The chemical problem at this site on a plasmid stabilization protein from Roseateles was one of mixed surfaces. Aliphatic side chains from helices and a strand lay beside polar backbone groups and charged residues of both signs, so a binder had to cover hydrocarbon while leaving the polar groups satisfied.

Target sequence: MKVCLHVEAQSDLLSIRKYIAARNQRRASSFVRELLDKIEGLAQMGDSFPVIARYARSGLRRRIHGNYQIIYRVFEEENTVDVLYVLHTSRDNVAFLAAWE

Starting nanobody (VHH) sequence: EVQLVESGGGLVQPGGSLRLSCAASGFTFELFYMSWVRQAPGKGLEWIGRIAFAGSTDYNPSLKSLVTISRDNSKNTLYLQMNSLRAEDTATYYCAREDQRRGSTTYIWGQGTTVTVSS

In silico complex, binder last:
């Protein structure tokens, strides 16, 4: 199973790196590596993390790492895990997620 | 501009080993699956394998025992280690970046590096 990083998730990861790098460039690299490891692992563990109740009709799930949540779904007919967003955990009610309700 | 530049090809004896490198630029390397593909003279393209963001690999089953793909995200470099080379491994070897859109596998290709296995 392949992990597809959507353009929004790619942008999220770059923003996270930039935000952390302003204070600690080595930690920015290591933290993004940790996130990518967790994202990559979804290829084997896609069903292991909770469905988000509010977005259950769309099949959205989240995996938490530190203060960030990896928002994804399993797209079985394509044999892919689609990673849609990587958001700070304080942002669990953002308007752009309403389209997934 | 996306660029992929392979290196490390050359003449090698049967039974020998060789490591190819691919230097990537113009994109955020760590966010992409990367692949190796080869083309023997007069033959079609043969997929060797791919490597995910953090290092998980998938290989062509017929080549799995002979090759190892690795990446160094800090150096924007992809590697192919080849062992126990035979004349049939003579080919041009290409580094490729995979498209990440669902349901599509489109590559951006390097120029290739030629490996010749000969006594």
């Amino acid at each position: 199973m392949k992990v597809c990083l959507h353009v929004e998730a790619q942008s999220d990861l770059l923003s996270i790196r930039k935000y952390i790098a302003a204070r600690n460039q080595r930690r920015a690299s290591s933290f993004v590596r940790e996130l990518l490891d967790k994202i990559e692992g979804l290829a084997q563990m896609g069903d292991s993390f909770p469905v988000i109740a509010r977005y259950a009709r769309s099949g959205l799930r989240r995996r938490i790492h530190g203060n960030y949540q990896i928002i994804y779904r399993v797209f079985e007919e394509e044999n892919t895990v689609d990673v849609l967003y990587v958001l700070h955990t304080s942002r669990d009610n953002v308007a752009f997620l309403a389209a997934w309700e | 501009e996306v660029q992929l530049v392979e290196s490390g090809g050359g003449l090698v004896q049967p039974g020998g080993s060789l490591r190819l490198s691919c230097a990537a630029s113009g994109f955020t390397f760590e966010l992409f699956y990367m692949s190796w593909v080869r083309q023997a003279p007069g033959k079609g393209l043969e997929w060797i394998g791919r490597i995910a963001f953090a290092g998980s690999t998938d290989y062509n089953p017929s080549l799995k025992s002979l090759v190892t793909i690795s990446r160094d995200n800090s150096k924007n470099t992809l590697y192919l280690q080849m062992n126990s080379l035979r004349a049939e491994d003579t080919a041009t070897y290409y580094c490729a970046r995979e498209d990440q859109r669902r349901g599509s596998t489109t590559y951006i290709w390097g120029q290739g590096t030629t490996v010749t296995v000969s006594s």

All structures and binding outcomes here were computed predictions, and none was measured experimentally. Residues are numbered sequentially along each chain, not by an antibody scheme. Each round compared one replacement in the binder with the baseline, the best design up to that point.

## Round 1: F53E

F53E, in CDR2, was predicted to impair binding severely. Phe53 had rested against target Val3, Leu5, Leu36, Ile39 and Glu40, whereas the variant could not be placed reliably. Burying a carboxylate among hydrocarbons, next to another acid, was probably too costly.

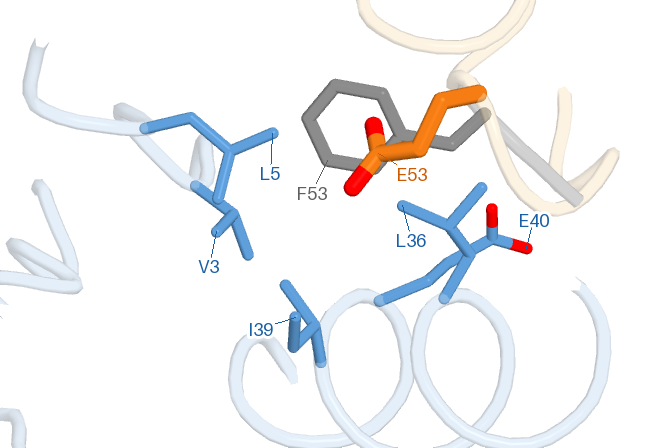
F53E laid onto the earlier design's pose, with the old side chain gray, the new one orange, and target Val3, Leu5, Leu36, Ile39 and Glu40 blue. Only one of the repeated predictions is pictured each time, with dashes for its possible hydrogen bonds; a bond that most other predictions lack is treated as absent in the text.

## Round 2: F53L

F53L was computed to be highly unfavorable. Leucine preserved the hydrophobic character of the position, yet no dependable binding mode emerged. The patch around target Leu5 and Leu36 apparently needed the reach or flat face of a ring.

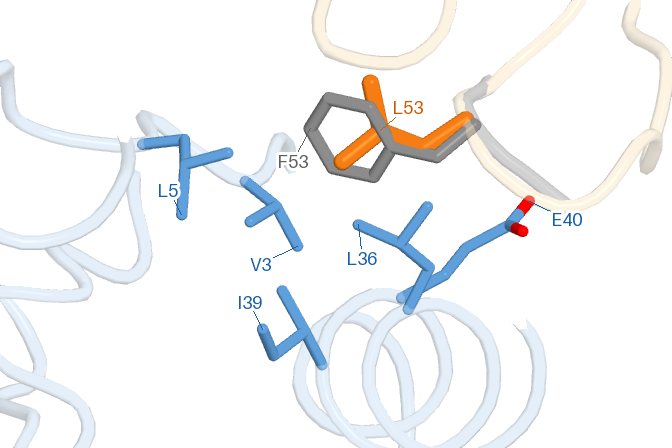
F53L beside target Val3, Leu5, Leu36, Ile39 and Glu40.

## Round 3: A54K

The CDR2 replacement A54K was expected to hurt considerably. Ala54 had sat against target Asp37 and hydrogen-bonded through its backbone to target Glu40. Although these acids might seem to invite lysine, the variant's placement was uncertain, suggesting too little room for a long side chain.

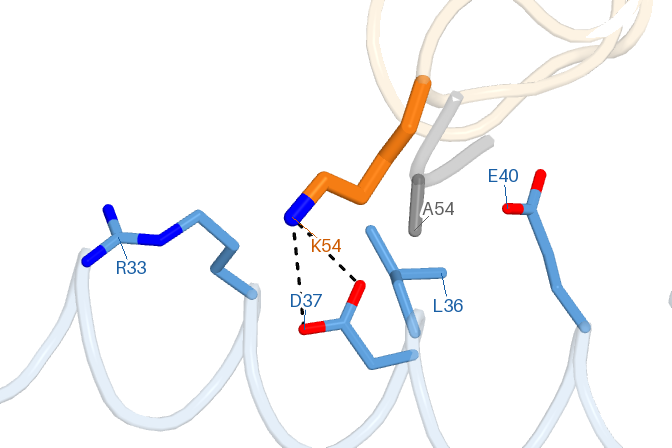
A54K with target Arg33, Leu36, Asp37 and Glu40.

## Round 4: F32Y

In CDR1, F32Y was predicted to be neutral, and the starting design remained the baseline. Both rings only grazed target Gln10, so the added hydroxyl gained no evident partner.

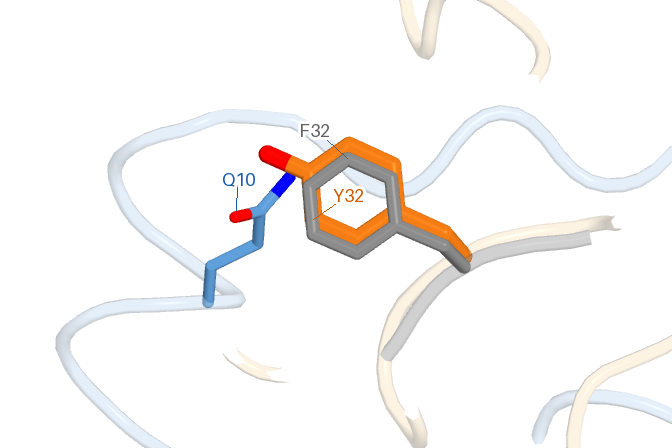
F32Y near target Gln10.

## Round 5: L31F

L31F, also in CDR1, was predicted to improve binding and entered the baseline. Phe31 retained leucine's contacts with target Leu5, Gln10, Leu14 and Leu36 and additionally reached Leu13, plausibly filling this largely nonpolar surface more completely. Elsewhere, binder Arg50 and Gln100 settled against target Lys2, and Gln100 also met Cys4, while binder Asp99 lost its backbone hydrogen bond to Lys2.

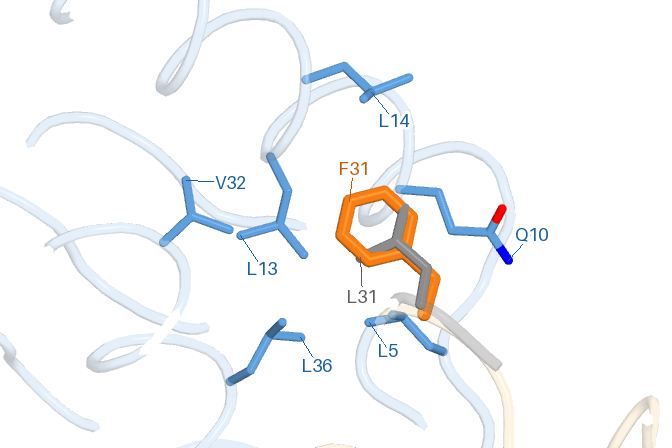
L31F among target Leu5, Gln10, Leu13, Leu14, Val32 and Leu36.

## Round 6: F32S

F32S was computed to be unfavorable. Serine gave up only a glancing contact with target Gln10, but binder Glu30, Arg50 and Phe53 also lost their packing against target Leu36, Lys2 and Leu5, respectively. Since tyrosine had been tolerated, a ring here may have braced the binding loops.

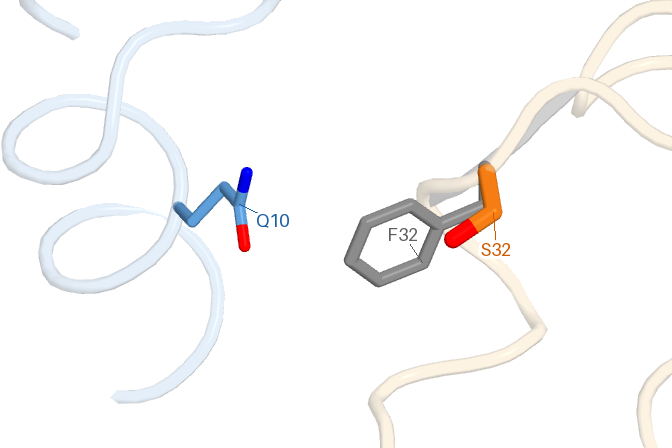
F32S near target Gln10.

## Round 7: R102M

The CDR3 replacement R102M was predicted to be neutral and was not retained. Arg102 had lain against target Phe75, Glu78 and Asp82, forming a salt bridge with Asp82. Methionine merely brushed Glu78, and binder Gly103 lost its backbone hydrogen bond to that residue. Relief of the repulsion between Arg102 and target Arg73 may have offset these losses.

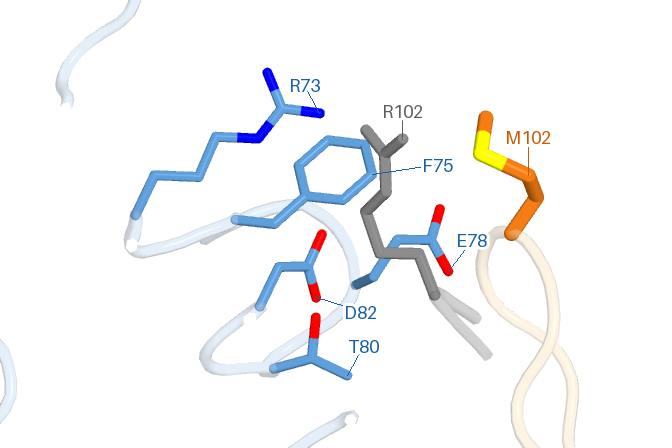
R102M with target Arg73, Phe75, Glu78, Thr80 and Asp82.

## Round 8: E30D

E30D, in CDR1, was expected neither to help nor to hurt, so the baseline stood. The shorter acid lost the salt bridge to target Arg17 and most of the contact with Leu36, and the bond from binder Gly103 to target Glu78 also disappeared. The salt bridge seemingly contributed little, as is common when water competes for an ion pair.

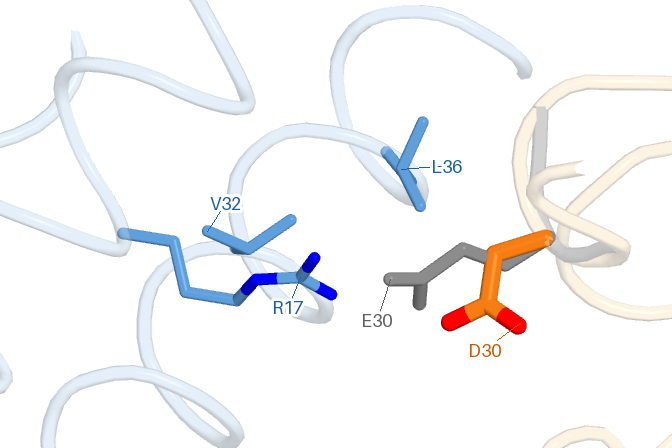
E30D with target Arg17, Val32 and Leu36.

## Round 9: Y33A

Y33A, in CDR1, was predicted to be strongly deleterious. Tyr33 had leaned on target Lys2 and hydrogen-bonded to the backbone of Val3, whereas alanine made no lasting contact. Binder Glu30 also lost its packing with target Leu36, and binder Gly103 its bond to Glu78. The tyrosine probably anchored the loop to the target strand.

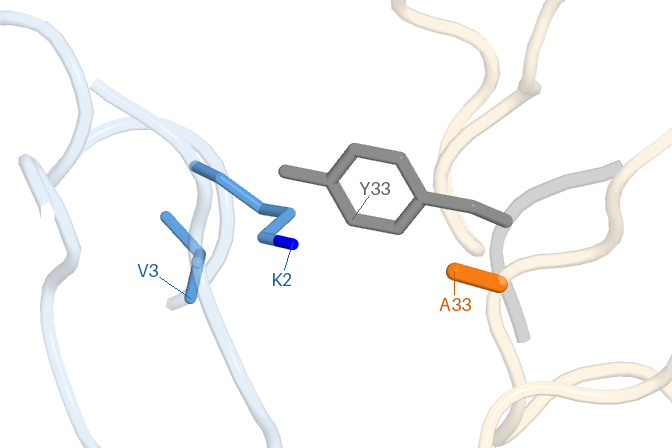
Y33A beside target Lys2 and Val3.

## Round 10: R102K

R102K left predicted binding essentially unchanged and was not adopted. Lysine kept the salt bridge to target Asp82, the contact with Phe75 and the proximity to positively charged Arg73. Binder Tyr33 and Gln100 gained contacts with target Val3 and Leu5, respectively, while binder Arg50 and Gln100 stopped packing against Lys2. Together with the methionine result, this suggested a permissive position.

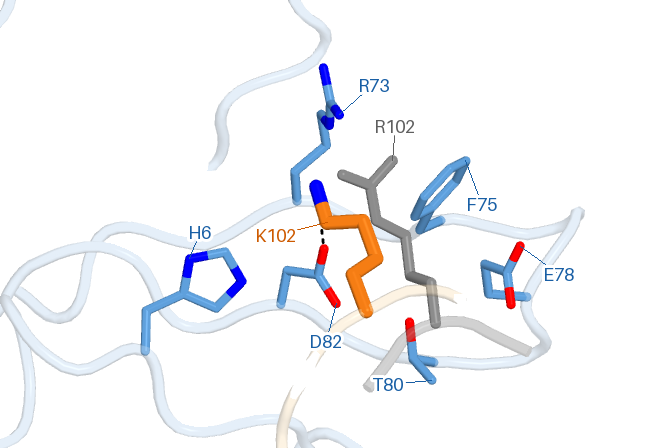
R102K with target His6, Arg73, Phe75, Glu78, Thr80 and Asp82.

## Round 11: F31T

F31T was predicted to impair binding greatly. Threonine still touched target Leu5 and Gln10 but fell short of Leu13, Leu14 and Leu36, and binder Gln100 lost contact with target Cys4. The order of phenylalanine over leucine over threonine was consistent with a benefit from covering the helical leucines.

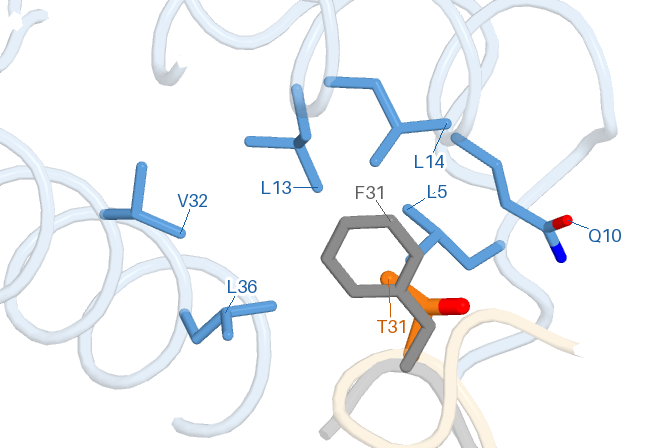
F31T among target Leu5, Gln10, Leu13, Leu14, Val32 and Leu36.

## Round 12: E30M

E30M was computed to be neutral, and glutamate stayed. Methionine traded the salt bridge with target Arg17 for nonpolar contact with Val32 while remaining against Leu36. As with aspartate, the ion pair appeared dispensable.

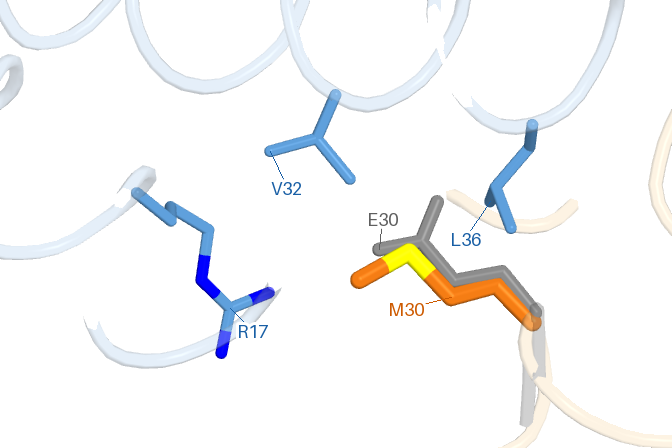
E30M with target Arg17, Val32 and Leu36.

## Round 13: Q100H

In CDR3, Q100H was expected to make little difference and was not carried forward. Histidine lay against target Lys2 and Cys4 as glutamine had, but hydrogen-bonded to the Val3 backbone instead of Lys2, apparently an even exchange. Binder Arg102 also moved clear of target Arg73, with no net gain.

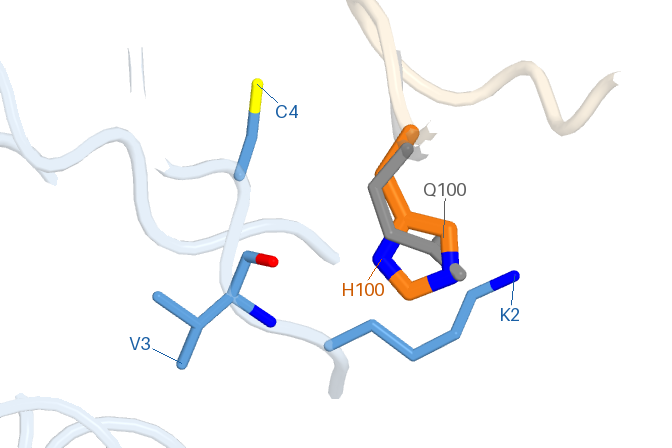
Q100H beside target Lys2, Val3 and Cys4.

## Round 14: F53K

F53K was predicted to be highly deleterious, and the variant had no trustworthy placement. Lysine could in principle have paired with target Glu40, but the ring it replaced had covered Val3, Leu5, Leu36 and Ile39. Neither sign of charge seemed to suit this patch.

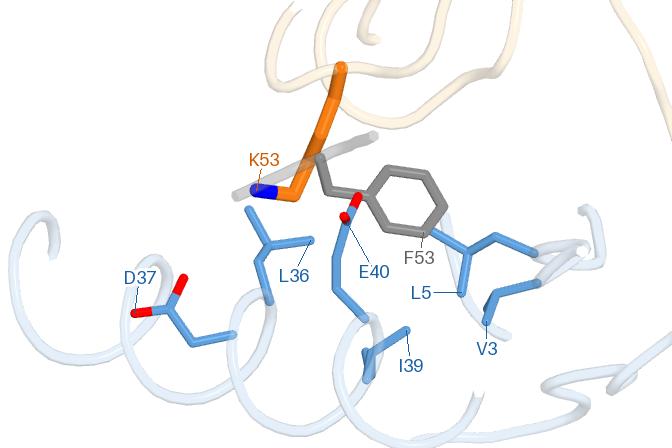
F53K with target Val3, Leu5, Leu36, Asp37, Ile39 and Glu40.

## Round 15: Y33D

Y33D was expected to hurt. Aspartate only skimmed target Val3, losing tyrosine's hydrogen bond there and its packing against Lys2, while binder Ala54 lost contact with target Asp37. The penalty was smaller than for alanine, perhaps through attraction to Lys2, although no salt bridge appeared.

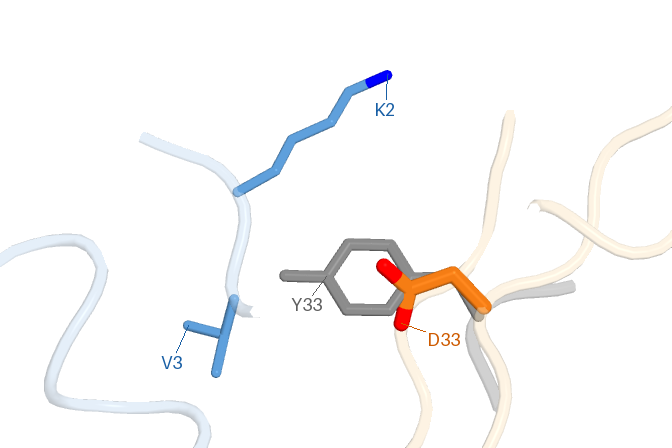
Y33D beside target Lys2 and Val3.

## Round 16: F53Y

F53Y was computed to be favorable and joined the baseline. The ring still covered target Val3, Leu5, Leu36 and Ile39, and the new hydroxyl hydrogen-bonded to the backbone of Val3 and Leu5. Packing against target Glu40 lapsed, but the backbone bond to it persisted. Tyrosine probably suited the site by satisfying polar strand atoms beside the hydrophobic patch.

Elsewhere, binder Asp99 regained its bond to target Lys2, and binder Arg102 added a salt bridge with Glu78. Binder Arg50 and Gln100 lost their packing against Lys2, and Gln100 also left Cys4.

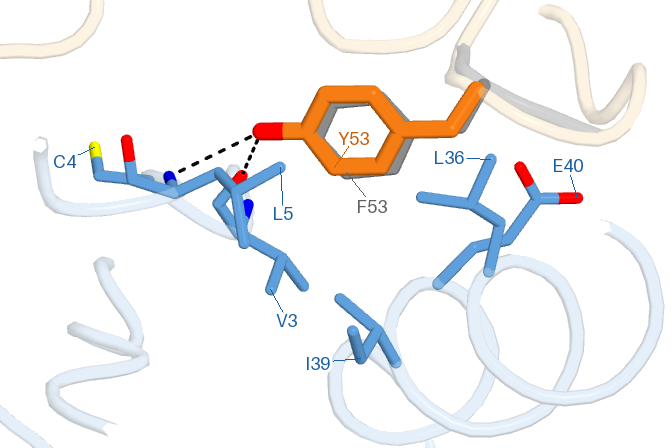
F53Y with target Val3, Cys4, Leu5, Leu36, Ile39 and Glu40.

## Round 17: T106D

The CDR3 replacement T106D was predicted to be beneficial and was retained. Neither threonine nor aspartate engaged the target consistently, so the contacts did not explain the gain.

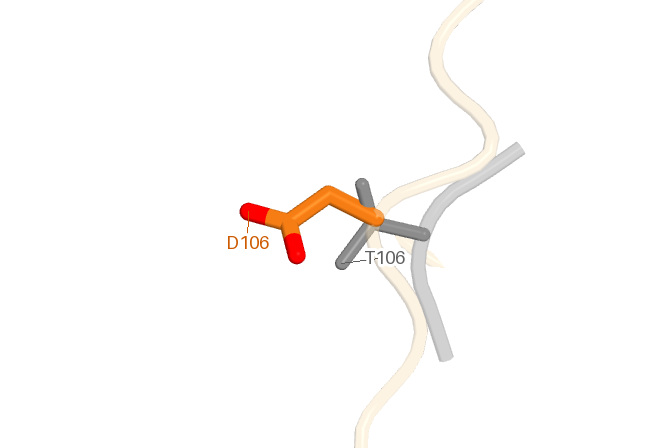
T106D, with no target residue close enough to be drawn.

## The resulting design

The best design carried L31F/F53Y/T106D. Its predicted binding was far better than that of the starting nanobody, and its interface was modelled with confidence.

Final sequence: EVQLVESGGGLVQPGGSLRLSCAASGFTFEFFYMSWVRQAPGKGLEWIGRIAYAGSTDYNPSLKSLVTISRDNSKNTLYLQMNSLRAEDTATYYCAREDQRRGSTDYIWGQGTTVTVSS

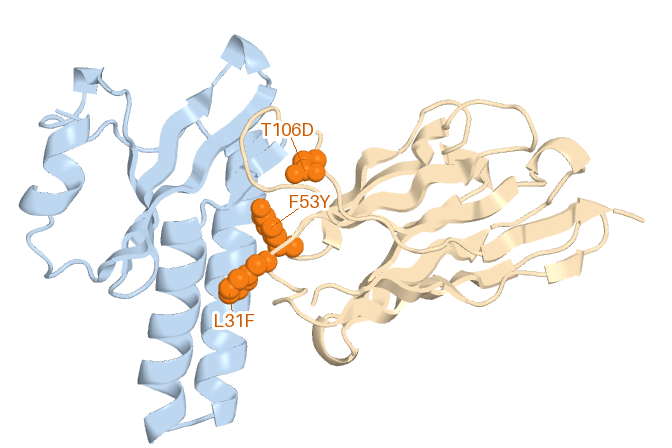
The whole final complex, with the target pale blue, the binder pale orange and the side chains that differ from the start as orange spheres.

## What the predictions favored

The predictions favored an interface carried by aromatic residues at binder positions 31, 33 and 53. Position 31 did best with phenylalanine spread across the target's leucines. Positions 33 and 53 did best with tyrosine, which combined ring packing with hydrogen bonds to the target's strand backbone. Around this core, the predictions supported a ring at 32, alanine rather than lysine at 54, where the CDR2 backbone held target Glu40, and, for unclear reasons, aspartate at 106.

Binder positions 30, 100 and 102 tolerated every replacement tried, even when a salt bridge was lost. The changes to avoid were small side chains at 31, 32 or 33, leucine or a charged residue at 53, and lysine at 54, even where a nearby target charge looked complementary.